A binder for the bacterial ferrous iron transport protein A faced an awkward chemical problem at this site: acidic and basic side chains lie side by side, with hydrophobic ones scattered among them. A charge that suits one neighbor may repel the next, and a greasy side chain may shut a polar group away from water.

Target sequence: MVLQEKILLKDTVDDLKVKLVKVDAGQMLKARLAAMGLLPGVEFRVINNNHPGPLVIDLKGARIALGRGMAGKIFVKTSDHLKI

Starting nanobody: EVQLQASGGGLVQAGGSLRLSCAASGRTSRLLAMAWFRQAPGKEREFVTAIFWGSGDSSYTDSVKGRFTISRDNAKNTVYLEMNSLKPEDTAVYYCATGPNVSEETIRNEGAYDYWGQGTQVTVSS

Predicted starting complex, target first:
Amino acid sequence: MVLQEKILLKDTVDDLKVKLVKVDAGQMLKARLAAMGLLPGVEFRVINNNHPGPLVIDLKGARIALGRGMAGKIFVKTSDHLKI
Amino acid sequence: EVQLQASGGGLVQAGGSLRLSCAASGRTSRLLAMAWFRQAPGKEREFVTAIFWGSGDSSYTDSVKGRFTISRDNAKNTVYLEMNSLKPEDTAVYYCATGPNVSEETIRNEGAYDYWGQGTQVTVSS
């Protein structure tokens, strides 16, 4: 059994599958993220986070670039099934 | 399964410098952070520093700030600890540790780390 800690999206690594837990931000940013489909419970994959510049995710086939400031306000949990 | 190999320890005079390395092998793709802890004779193991693999953000215990620098090489699955201005009180076995479930809130807690190296001895003589 693996205990899953919530972590900041900015701290994830490439190719990791994650589930959104919460956004620690004001209502305007939450609404903007929700409009992109980033709601609590949604699963997505980190495509690129090991480089300077925005964090890129794959949300159901759509690639979304998130700034580092925004990635520092999004809490996720990792999924053990990502590396099949 | 992850194996950690710490190296680079030795004997150095006070004011000197050392560079430690910790190389990770095995199933490394889910590891989120690497930390250094140290244990002096007769004392409990204590947090020294840590770095997140993804963000590169780092944390330091107060007594080493400005003297120690942690860095990472993601391509080699290796972290480095540059230790400058060494003091006799830095004498300890230095352990690297890593795991898939480390967060900003738990990065300083040894219990958050699942995999541990065997350690490397650092001895700073006065």
């Amino acid at each position: 059994m693996v205990l899953q800690e919530k972590i900041l999206l900015k701290d994830t690594v490439d190719d990791l599958k994650v589930k959104l837990v919460k956004v620690d931000a004001g209502q305007m940013l939450k609404a903007r993220l929700a409009a992109m489909g980033l709601l609590p419970g949604v699963e997505f994959r980190v495509i690129n986070n090991n480089h300077p510049g925005p964090l890129v995710i794959d949300l159901k086939g759509a690639r979304i670039a998130l700034g580092r400031g925004m990635a520092g306000k999004i809490f996720v949990k990792t999924s053990d099934h990502l590396k099949i | 399964e992850v194996q950690l190999q710490a190296s680079g320890g030795g004997l150095v005079q006070a004011g000197g410098s050392l560079r430690l390395s910790c190389a990770a092998s095995g199933r490394t793709s889910r590891l989120l952070a690497m930390a250094w802890f140290r244990q002096a004779p007769g004392k409990e193991r204590e947090f020294v520093t840590a770095i997140f693999w993804g963000s590169g953000d780092s944390s330091y215990t107060d007594s080493v700030k400005g003297r120690f620098t942690i860095s990472r090489d993601n391509a080699k699955n290796t972290v480095y600890l540059e230790m400058n201005s060494l003091k006799p009180e830095d004498t300890a076995v230095y352990y690297c540790a890593t795991g898939p479930n480390v967060s900003e809130e738990t990065i300083r807690n040894e219990g958050a780390y699942d995999y541990w190296g065997q350690g490397t001895q650092v001895t700073v003589s006065s």

All structures and outcomes here were computed, with each mutation's effect inferred from how favorably the predicted interface was rated. Numbering runs sequentially along each chain rather than following an antibody scheme. Mutations are always in the binder, and target residues are marked as such.

The starting design rested against target I7, V13 and D80 with its first binding loop, CDR1. CDR2 met target K10 and D11, and CDR3 also came near D11. Each variant was built on the best design so far.

## Variant 1: CDR1 and CDR3

The first variant combined R30->L, L32->F and N101->Y. R30 had rested on target D80, L32 lay against target I7 and V13, and N101 grazed target Q4, E5 and T78. The predicted change in binding was a decrease, so the starting design stayed. No reliable placement emerged for the variant. The aromatic rings may have crowded the interface, but no single mutation could be blamed.

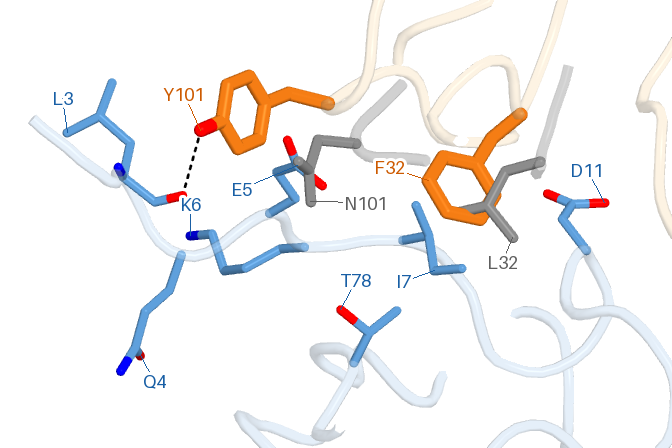
L32->F and N101->Y near target Q4, E5, I7 and T78, with old side chains gray, new ones orange and target residues blue. Each close-up shows one of several predicted models, with close polar atoms joined by dashes; the discussion ignores those that don't recur across predictions.

## Variant 2: position 55

S55->Y replaced a CDR2 serine that sat against target D11 and hydrogen-bonded to it. The variant was predicted to underperform the starting design and was dropped. Its position on the target was uncertain. Tyrosine also carries a hydroxyl, but at the far end of a ring, probably too far out to reproduce serine's bond.

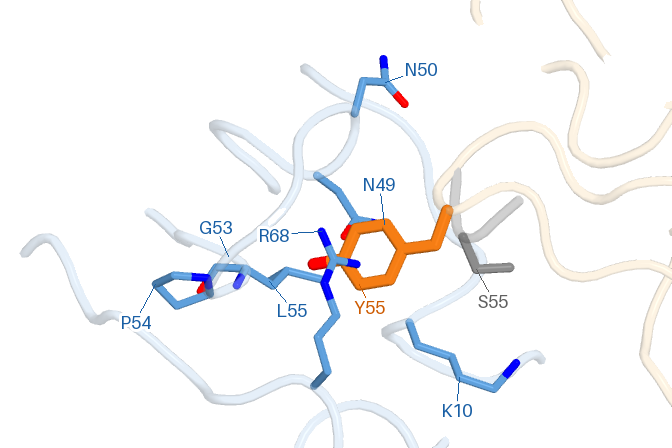
S55->Y overlaid on the earlier pose, near target K10, N49 and R68.

## Variant 3: position 104

E104->R reversed a CDR3 charge that had lain close to the like charge of target D11. Against the starting design, it won on predicted binding by a wide margin and became the best design so far. R104 formed a salt bridge with target D11 and leaned on target L8. Turning repulsion into attraction probably outweighed the cost of approaching the positive target K10.

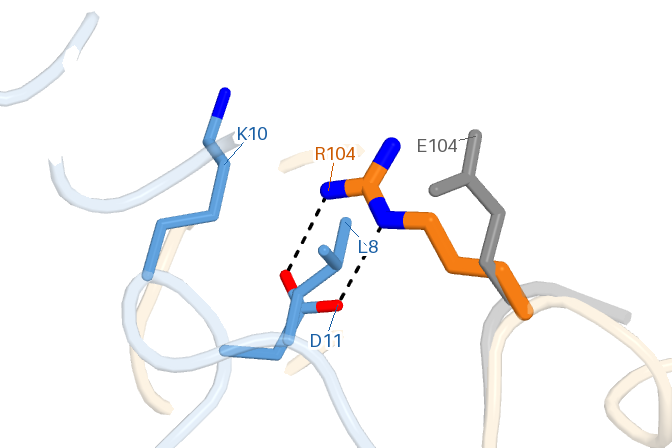
E104->R beside target L8, K10 and D11.

## Variant 4: CDR2

F52->N and S55->G came together. F52 had lain against target D11. S55 now nestled against target K10 and D11, hydrogen-bonding to D11, to the K10 backbone and, through a backbone bond, to target H51. Predicted binding fell sharply, and the pair was discarded. The complex had no dependable pose. Losing the ring's packing, the serine's hydroxyl or both could explain that.

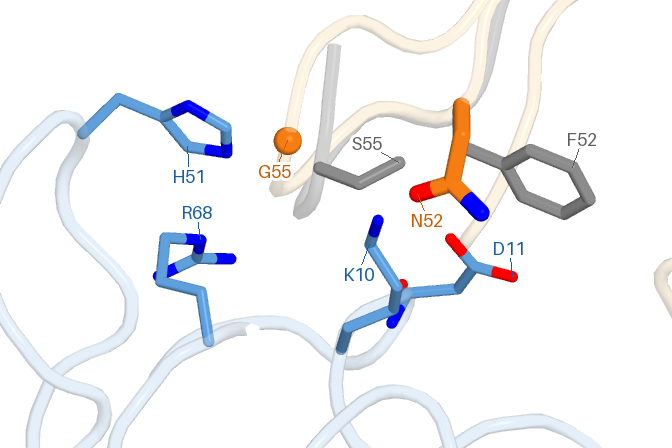
F52->N and S55->G overlaid on the earlier pose, near target K10, D11, H51 and R68.

## Variant 5: positions 31 and 53

L31->M and W53->Y altered residues that only brushed target V13. The pair was predicted to outperform the best design so far, and both were carried forward. M31 and Y53 still only brushed V13, while binder S103 gained packing against target E5. A small shift in how the loops sat is possible, but the mutated residues' own contacts did not explain the gain.

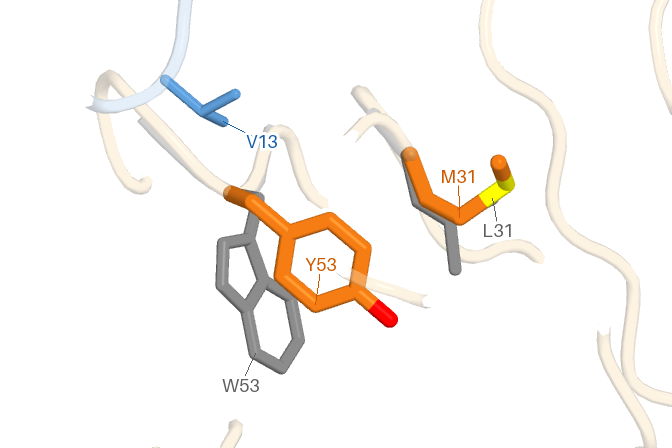
L31->M and W53->Y near target V13.

## Variant 6: positions 55 and 103

S55->A and S103->N changed a serine bonded to target K10 and D11 and another that hydrogen-bonded to target E5. Against the best design so far, this variant lost heavily on predicted binding and was set aside. It could not be placed with confidence. Alanine lacks a hydroxyl and asparagine holds its polar groups farther out, so either might have broken a bond to an acidic side chain.

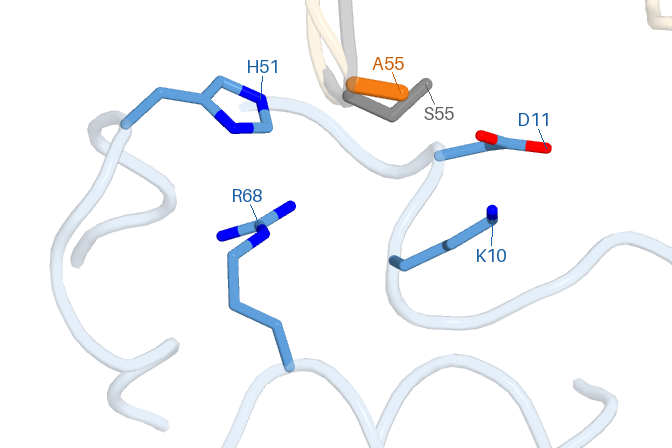
S55->A near target K10, D11, H51 and R68.

## Variant 7: positions 32 and 101

L32->F and N101->Y returned, this time with R30 intact. L32 still lay on target I7 and V13, and N101 skimmed target E5, I7 and T78. The computed effect on binding was a large decrease, and neither was kept. Again no trustworthy pose emerged. The pair was thus unfavorable even without R30->L, perhaps because at least one ring did not fit.

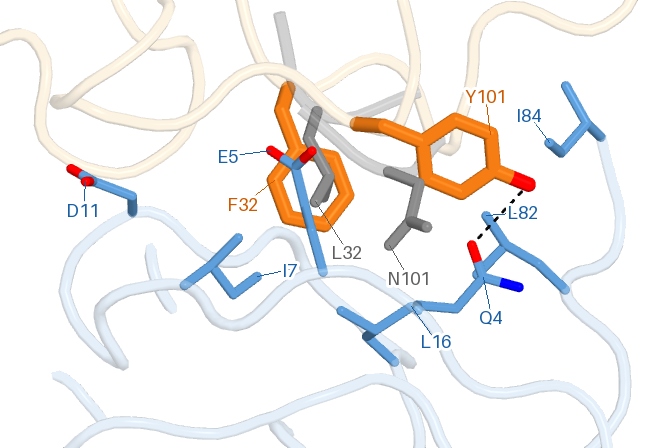
L32->F and N101->Y near target Q4, E5, I7 and L16.

## Variant 8: position 29

S29->G removed a CDR1 side chain that had only glancing contact with target V13. In predicted binding it roughly matched the best design so far, which stayed unchanged. G29 lay lightly against target V13 and D14, and binder N101 gained packing on target E5. This serine apparently contributed little, and the added contact brought no clear benefit.

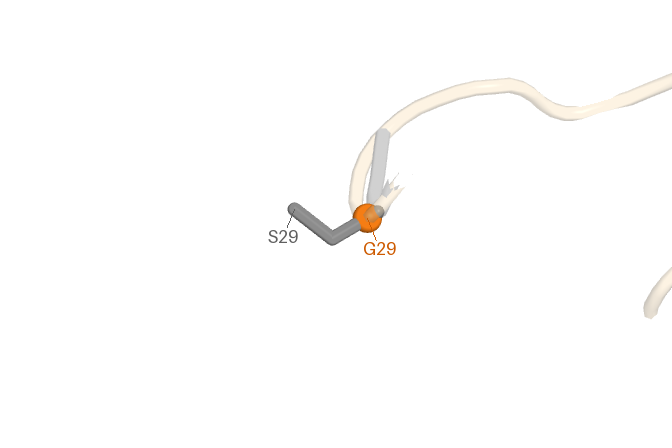
S29->G, with no target residue close enough to be drawn.

## Variant 9: positions 55 and 101

S55->T and N101->M replaced the serine held against target K10 and D11 and the asparagine skimming target E5, I7 and T78. The variant likely lost badly on binding, by prediction, and was not adopted. Its pose was unresolved. Threonine keeps a hydroxyl near the backbone, but its extra methyl may not have fitted. The methionine could equally have been responsible.

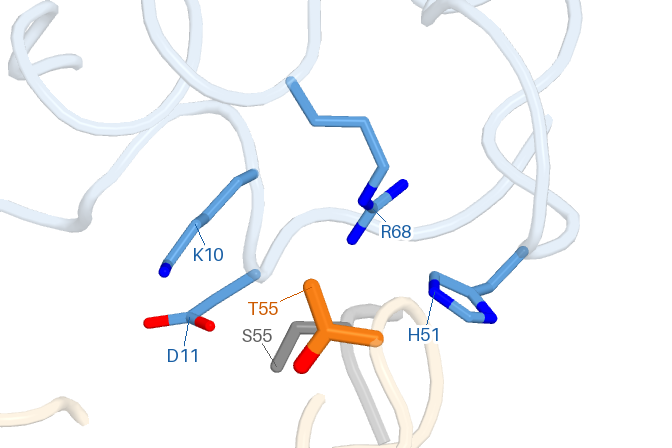
S55->T overlaid on the earlier pose, near target K10, D11, H51 and R68.

## Variant 10: position 104

R104->S shortened the arginine that paired with target D11, leaned on target L8 and lay near target K10. Predicted binding dropped steeply, so arginine stayed. S104 lost the salt bridge and scarcely reached L8, while binder S103 traded its packing on target E5 for target I7. Serine carries no negative charge, so arginine's advantage probably went beyond relieving glutamate's repulsion.

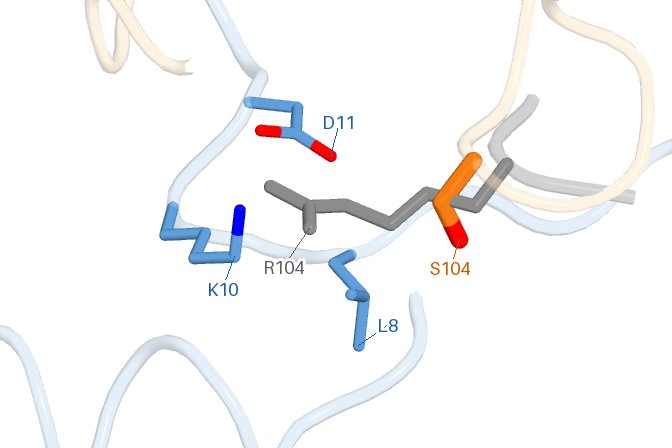
R104->S beside target L8, K10 and D11.

## Variant 11: CDR2 and CDR3

This variant combined F52->V, D57->N and N101->A. F52 had covered target D11, D57 formed a salt bridge with target K10 despite lying near D11, and N101 lightly met target E5, I7 and T78. The set was predicted to fall far short of the best design so far and was dropped. No convincing arrangement was found. Neutralizing D57 should ease repulsion but forfeit the salt bridge, and its effect could not be separated from the shrinking of the other side chains.

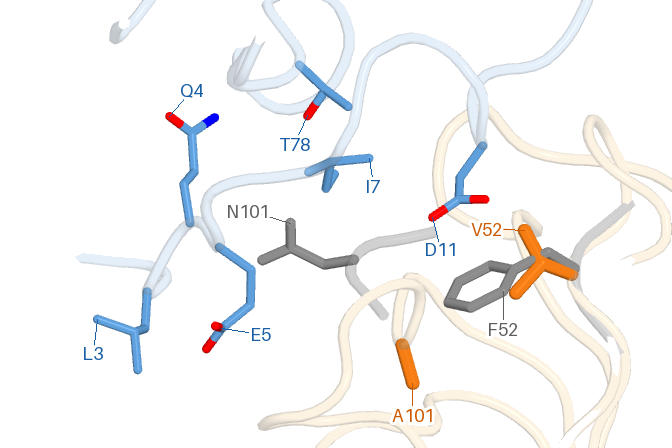
F52->V and N101->A overlaid on the earlier pose, near target E5, I7, D11 and T78.

## Variant 12: position 54

G54->E added a side chain where glycine had lightly touched target K10, D11, T12, V13, N49, H51 and R68. Against the best design so far, it was a heavy loser on predicted binding, and glycine remained. The variant had no reliable pose. So many near neighbors suggest a close-fitting turn with little room for a side chain, and the loop may also have needed backbone angles that favor glycine.

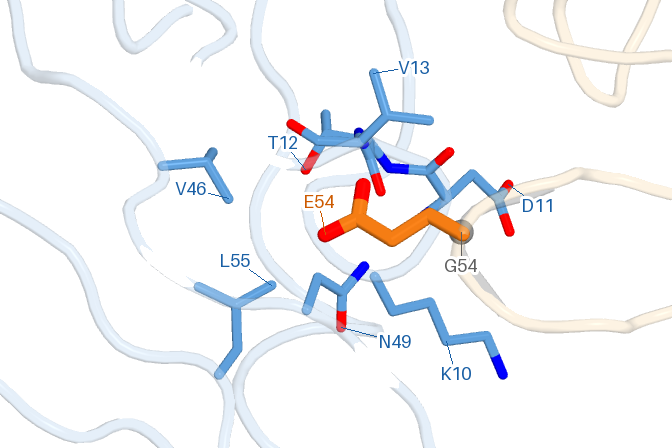
G54->E overlaid on the earlier pose, near target K10, D11, V13 and N49.

## Variant 13: CDR1

M31->W and L32->K replaced a methionine grazing target V13 and the leucine seated on target I7 and V13. The predicted result was a large decrease in binding, and both were discarded. The binder's placement became uncertain. Lysine's charge would be costly against a hydrophobic patch, although tryptophan's bulk may also have contributed.

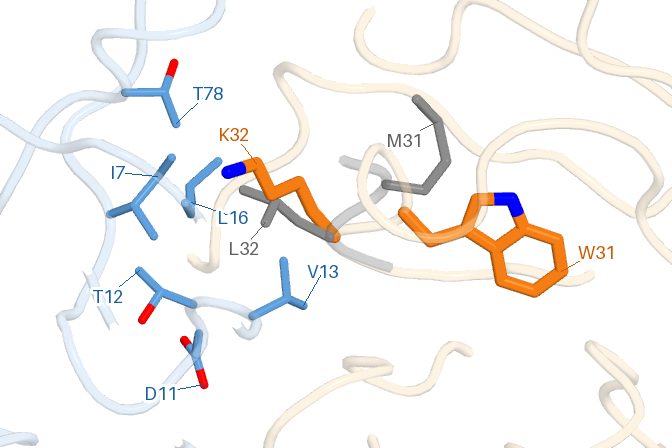
M31->W and L32->K overlaid on the earlier pose, near target I7, V13 and L16.

## Variant 14: positions 55 and 101

S55->Y was paired with N101->K, changing the serine bonded to target K10 and D11 and the asparagine bordering target E5, I7 and T78. The pair was predicted to underperform the best design so far by a long way and was not kept. No firm pose emerged. Tyrosine had already fared poorly alone, so this said little about whether lysine might suit the acidic E5.

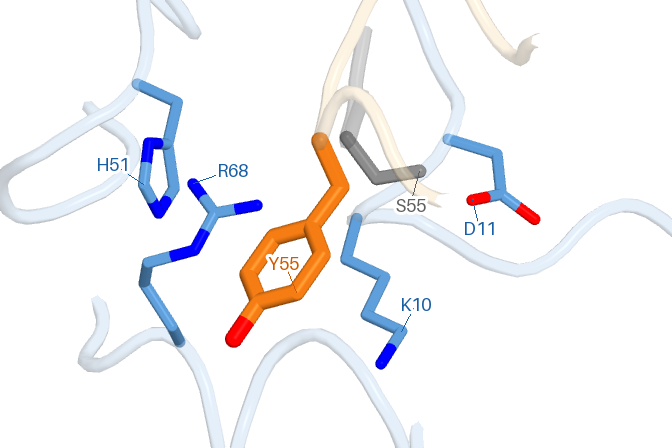
S55->Y overlaid on the earlier pose, near target K10, D11, H51 and R68.

## Variant 15: CDR1 and CDR3

R30->G, P100->T and V102->I altered residues with only faint contacts: R30 with target D80, H81 and K83, P100 with target T78, and V102 with target I7. The set won on predicted binding and became the best design so far. G30 now brushed target V13 and L16, T100 and I102 kept their predecessors' light contacts, and binder N101 settled against target E5. Added flexibility may have helped the loops seat themselves. However, variant 8 had gained the same N101 packing without improving, so the contacts left this result largely unexplained.

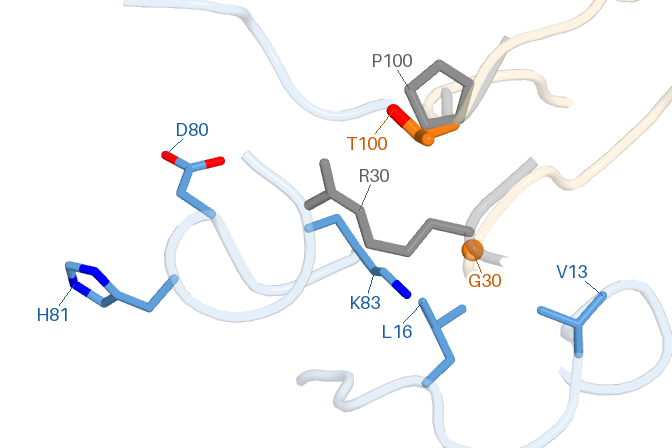
R30->G and P100->T near target V13, L16, D80, H81 and K83.

## Variant 16: CDR2 and CDR3

F52->W, G54->R and I102->L changed the ring on target D11, the glycine hemmed in near target K10 through V13, and an isoleucine grazing target I7. Computed binding decreased greatly, and none was retained. The variant could not be positioned reliably. Designs with either charge at position 54 had now lost, which fits a shortage of space, though the accompanying mutations prevented a clean test.

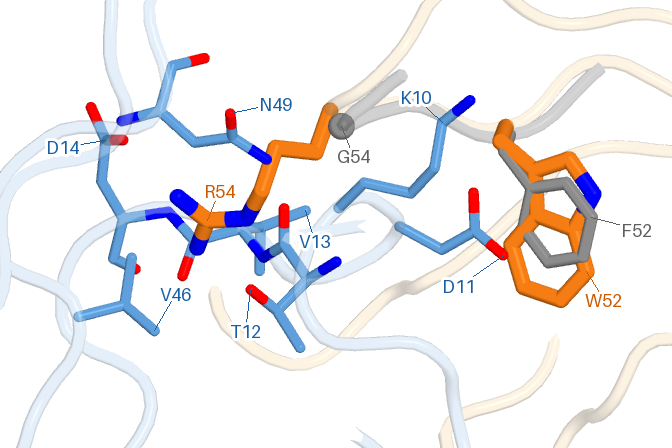
F52->W and G54->R overlaid on the earlier pose, near target K10, D11, V13 and N49.

## Variant 17: position 55

S55->G, now alone, stripped the side chain from the residue bonded to target K10, D11 and H51. It was predicted to trail the best design so far by a wide margin, so serine stayed. The pose was again uncertain. Glycine can still make backbone hydrogen bonds and adds no bulk, so the loss pointed to serine's side chain, probably its bond to D11.

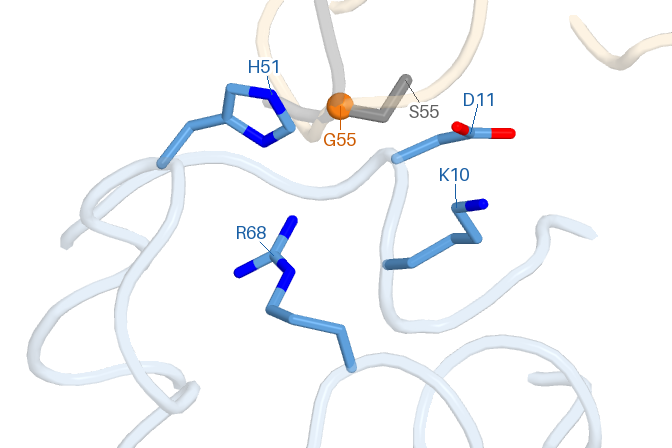
S55->G overlaid on the earlier pose, near target K10, D11, H51 and R68.

## Variant 18: position 104

R104->F put an aromatic ring in place of the arginine that lay on target L8 and paired with target D11. Against the best design so far, it lost heavily on predicted binding and was dropped. F104 packed against target L8 and F75, but the salt bridge was gone and binder E105 came near the like-charged target E5. Hydrophobic contact apparently could not replace the charge pair.

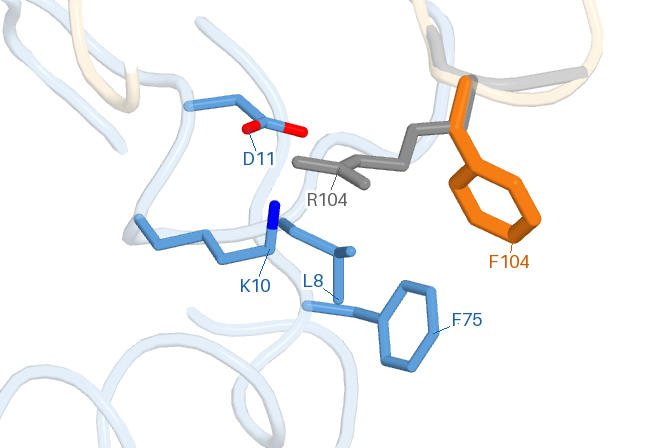
R104->F beside target L8, K10, D11 and F75.

## What the target wants

The best design overall was variant 15, carrying R30->G, L31->M, W53->Y, P100->T, V102->I and E104->R. Its modelled interface was confident, and its predicted binding was far better than the starting design's.

Final sequence: EVQLQASGGGLVQAGGSLRLSCAASGRTSGMLAMAWFRQAPGKEREFVTAIFYGSGDSSYTDSVKGRFTISRDNAKNTVYLEMNSLKPEDTAVYYCATGTNISRETIRNEGAYDYWGQGTQVTVSS

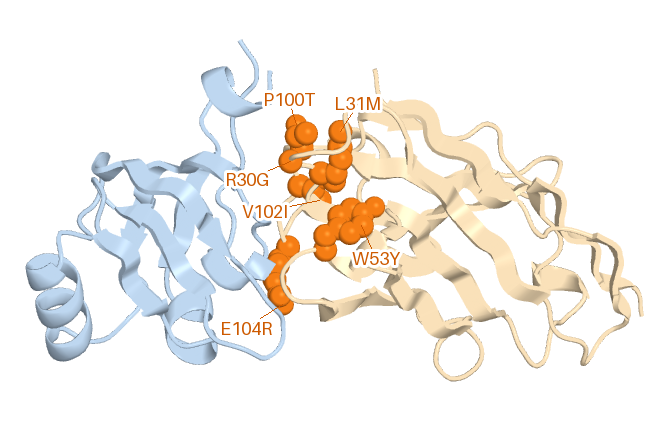
The whole final complex, with the target pale blue, the binder pale orange and side chains that differ from the start as orange spheres.

The predictions favored an interface organized around target D11. The clearest preferences, each tested by single mutations, were for a long, positive arginine at binder position 104 to pair with D11, a small serine at 55 to hydrogen-bond to it, and glycine at 54 where the loop ran close to the target.

Around that core, binder F52 laid a ring on target D11, D57 offered a negative charge to target K10, and L32 supplied an aliphatic side chain for target I7 and V13. In CDR3, the small polar N101 hydrogen-bonded to the backbone of target L3 and E5, S103 hydrogen-bonded to E5, and T106 rested against it. These residues were changed only alongside others, or in T106's case not at all, so their individual importance was less certain.

The predictions argued against acidic, short or purely hydrophobic side chains at 104, replacing S55, crowding position 54, and probably placing charge on the I7 and V13 patch. They left more room for change at the lightly touching rim, at binder positions 29 to 31, 53, 100 and 102.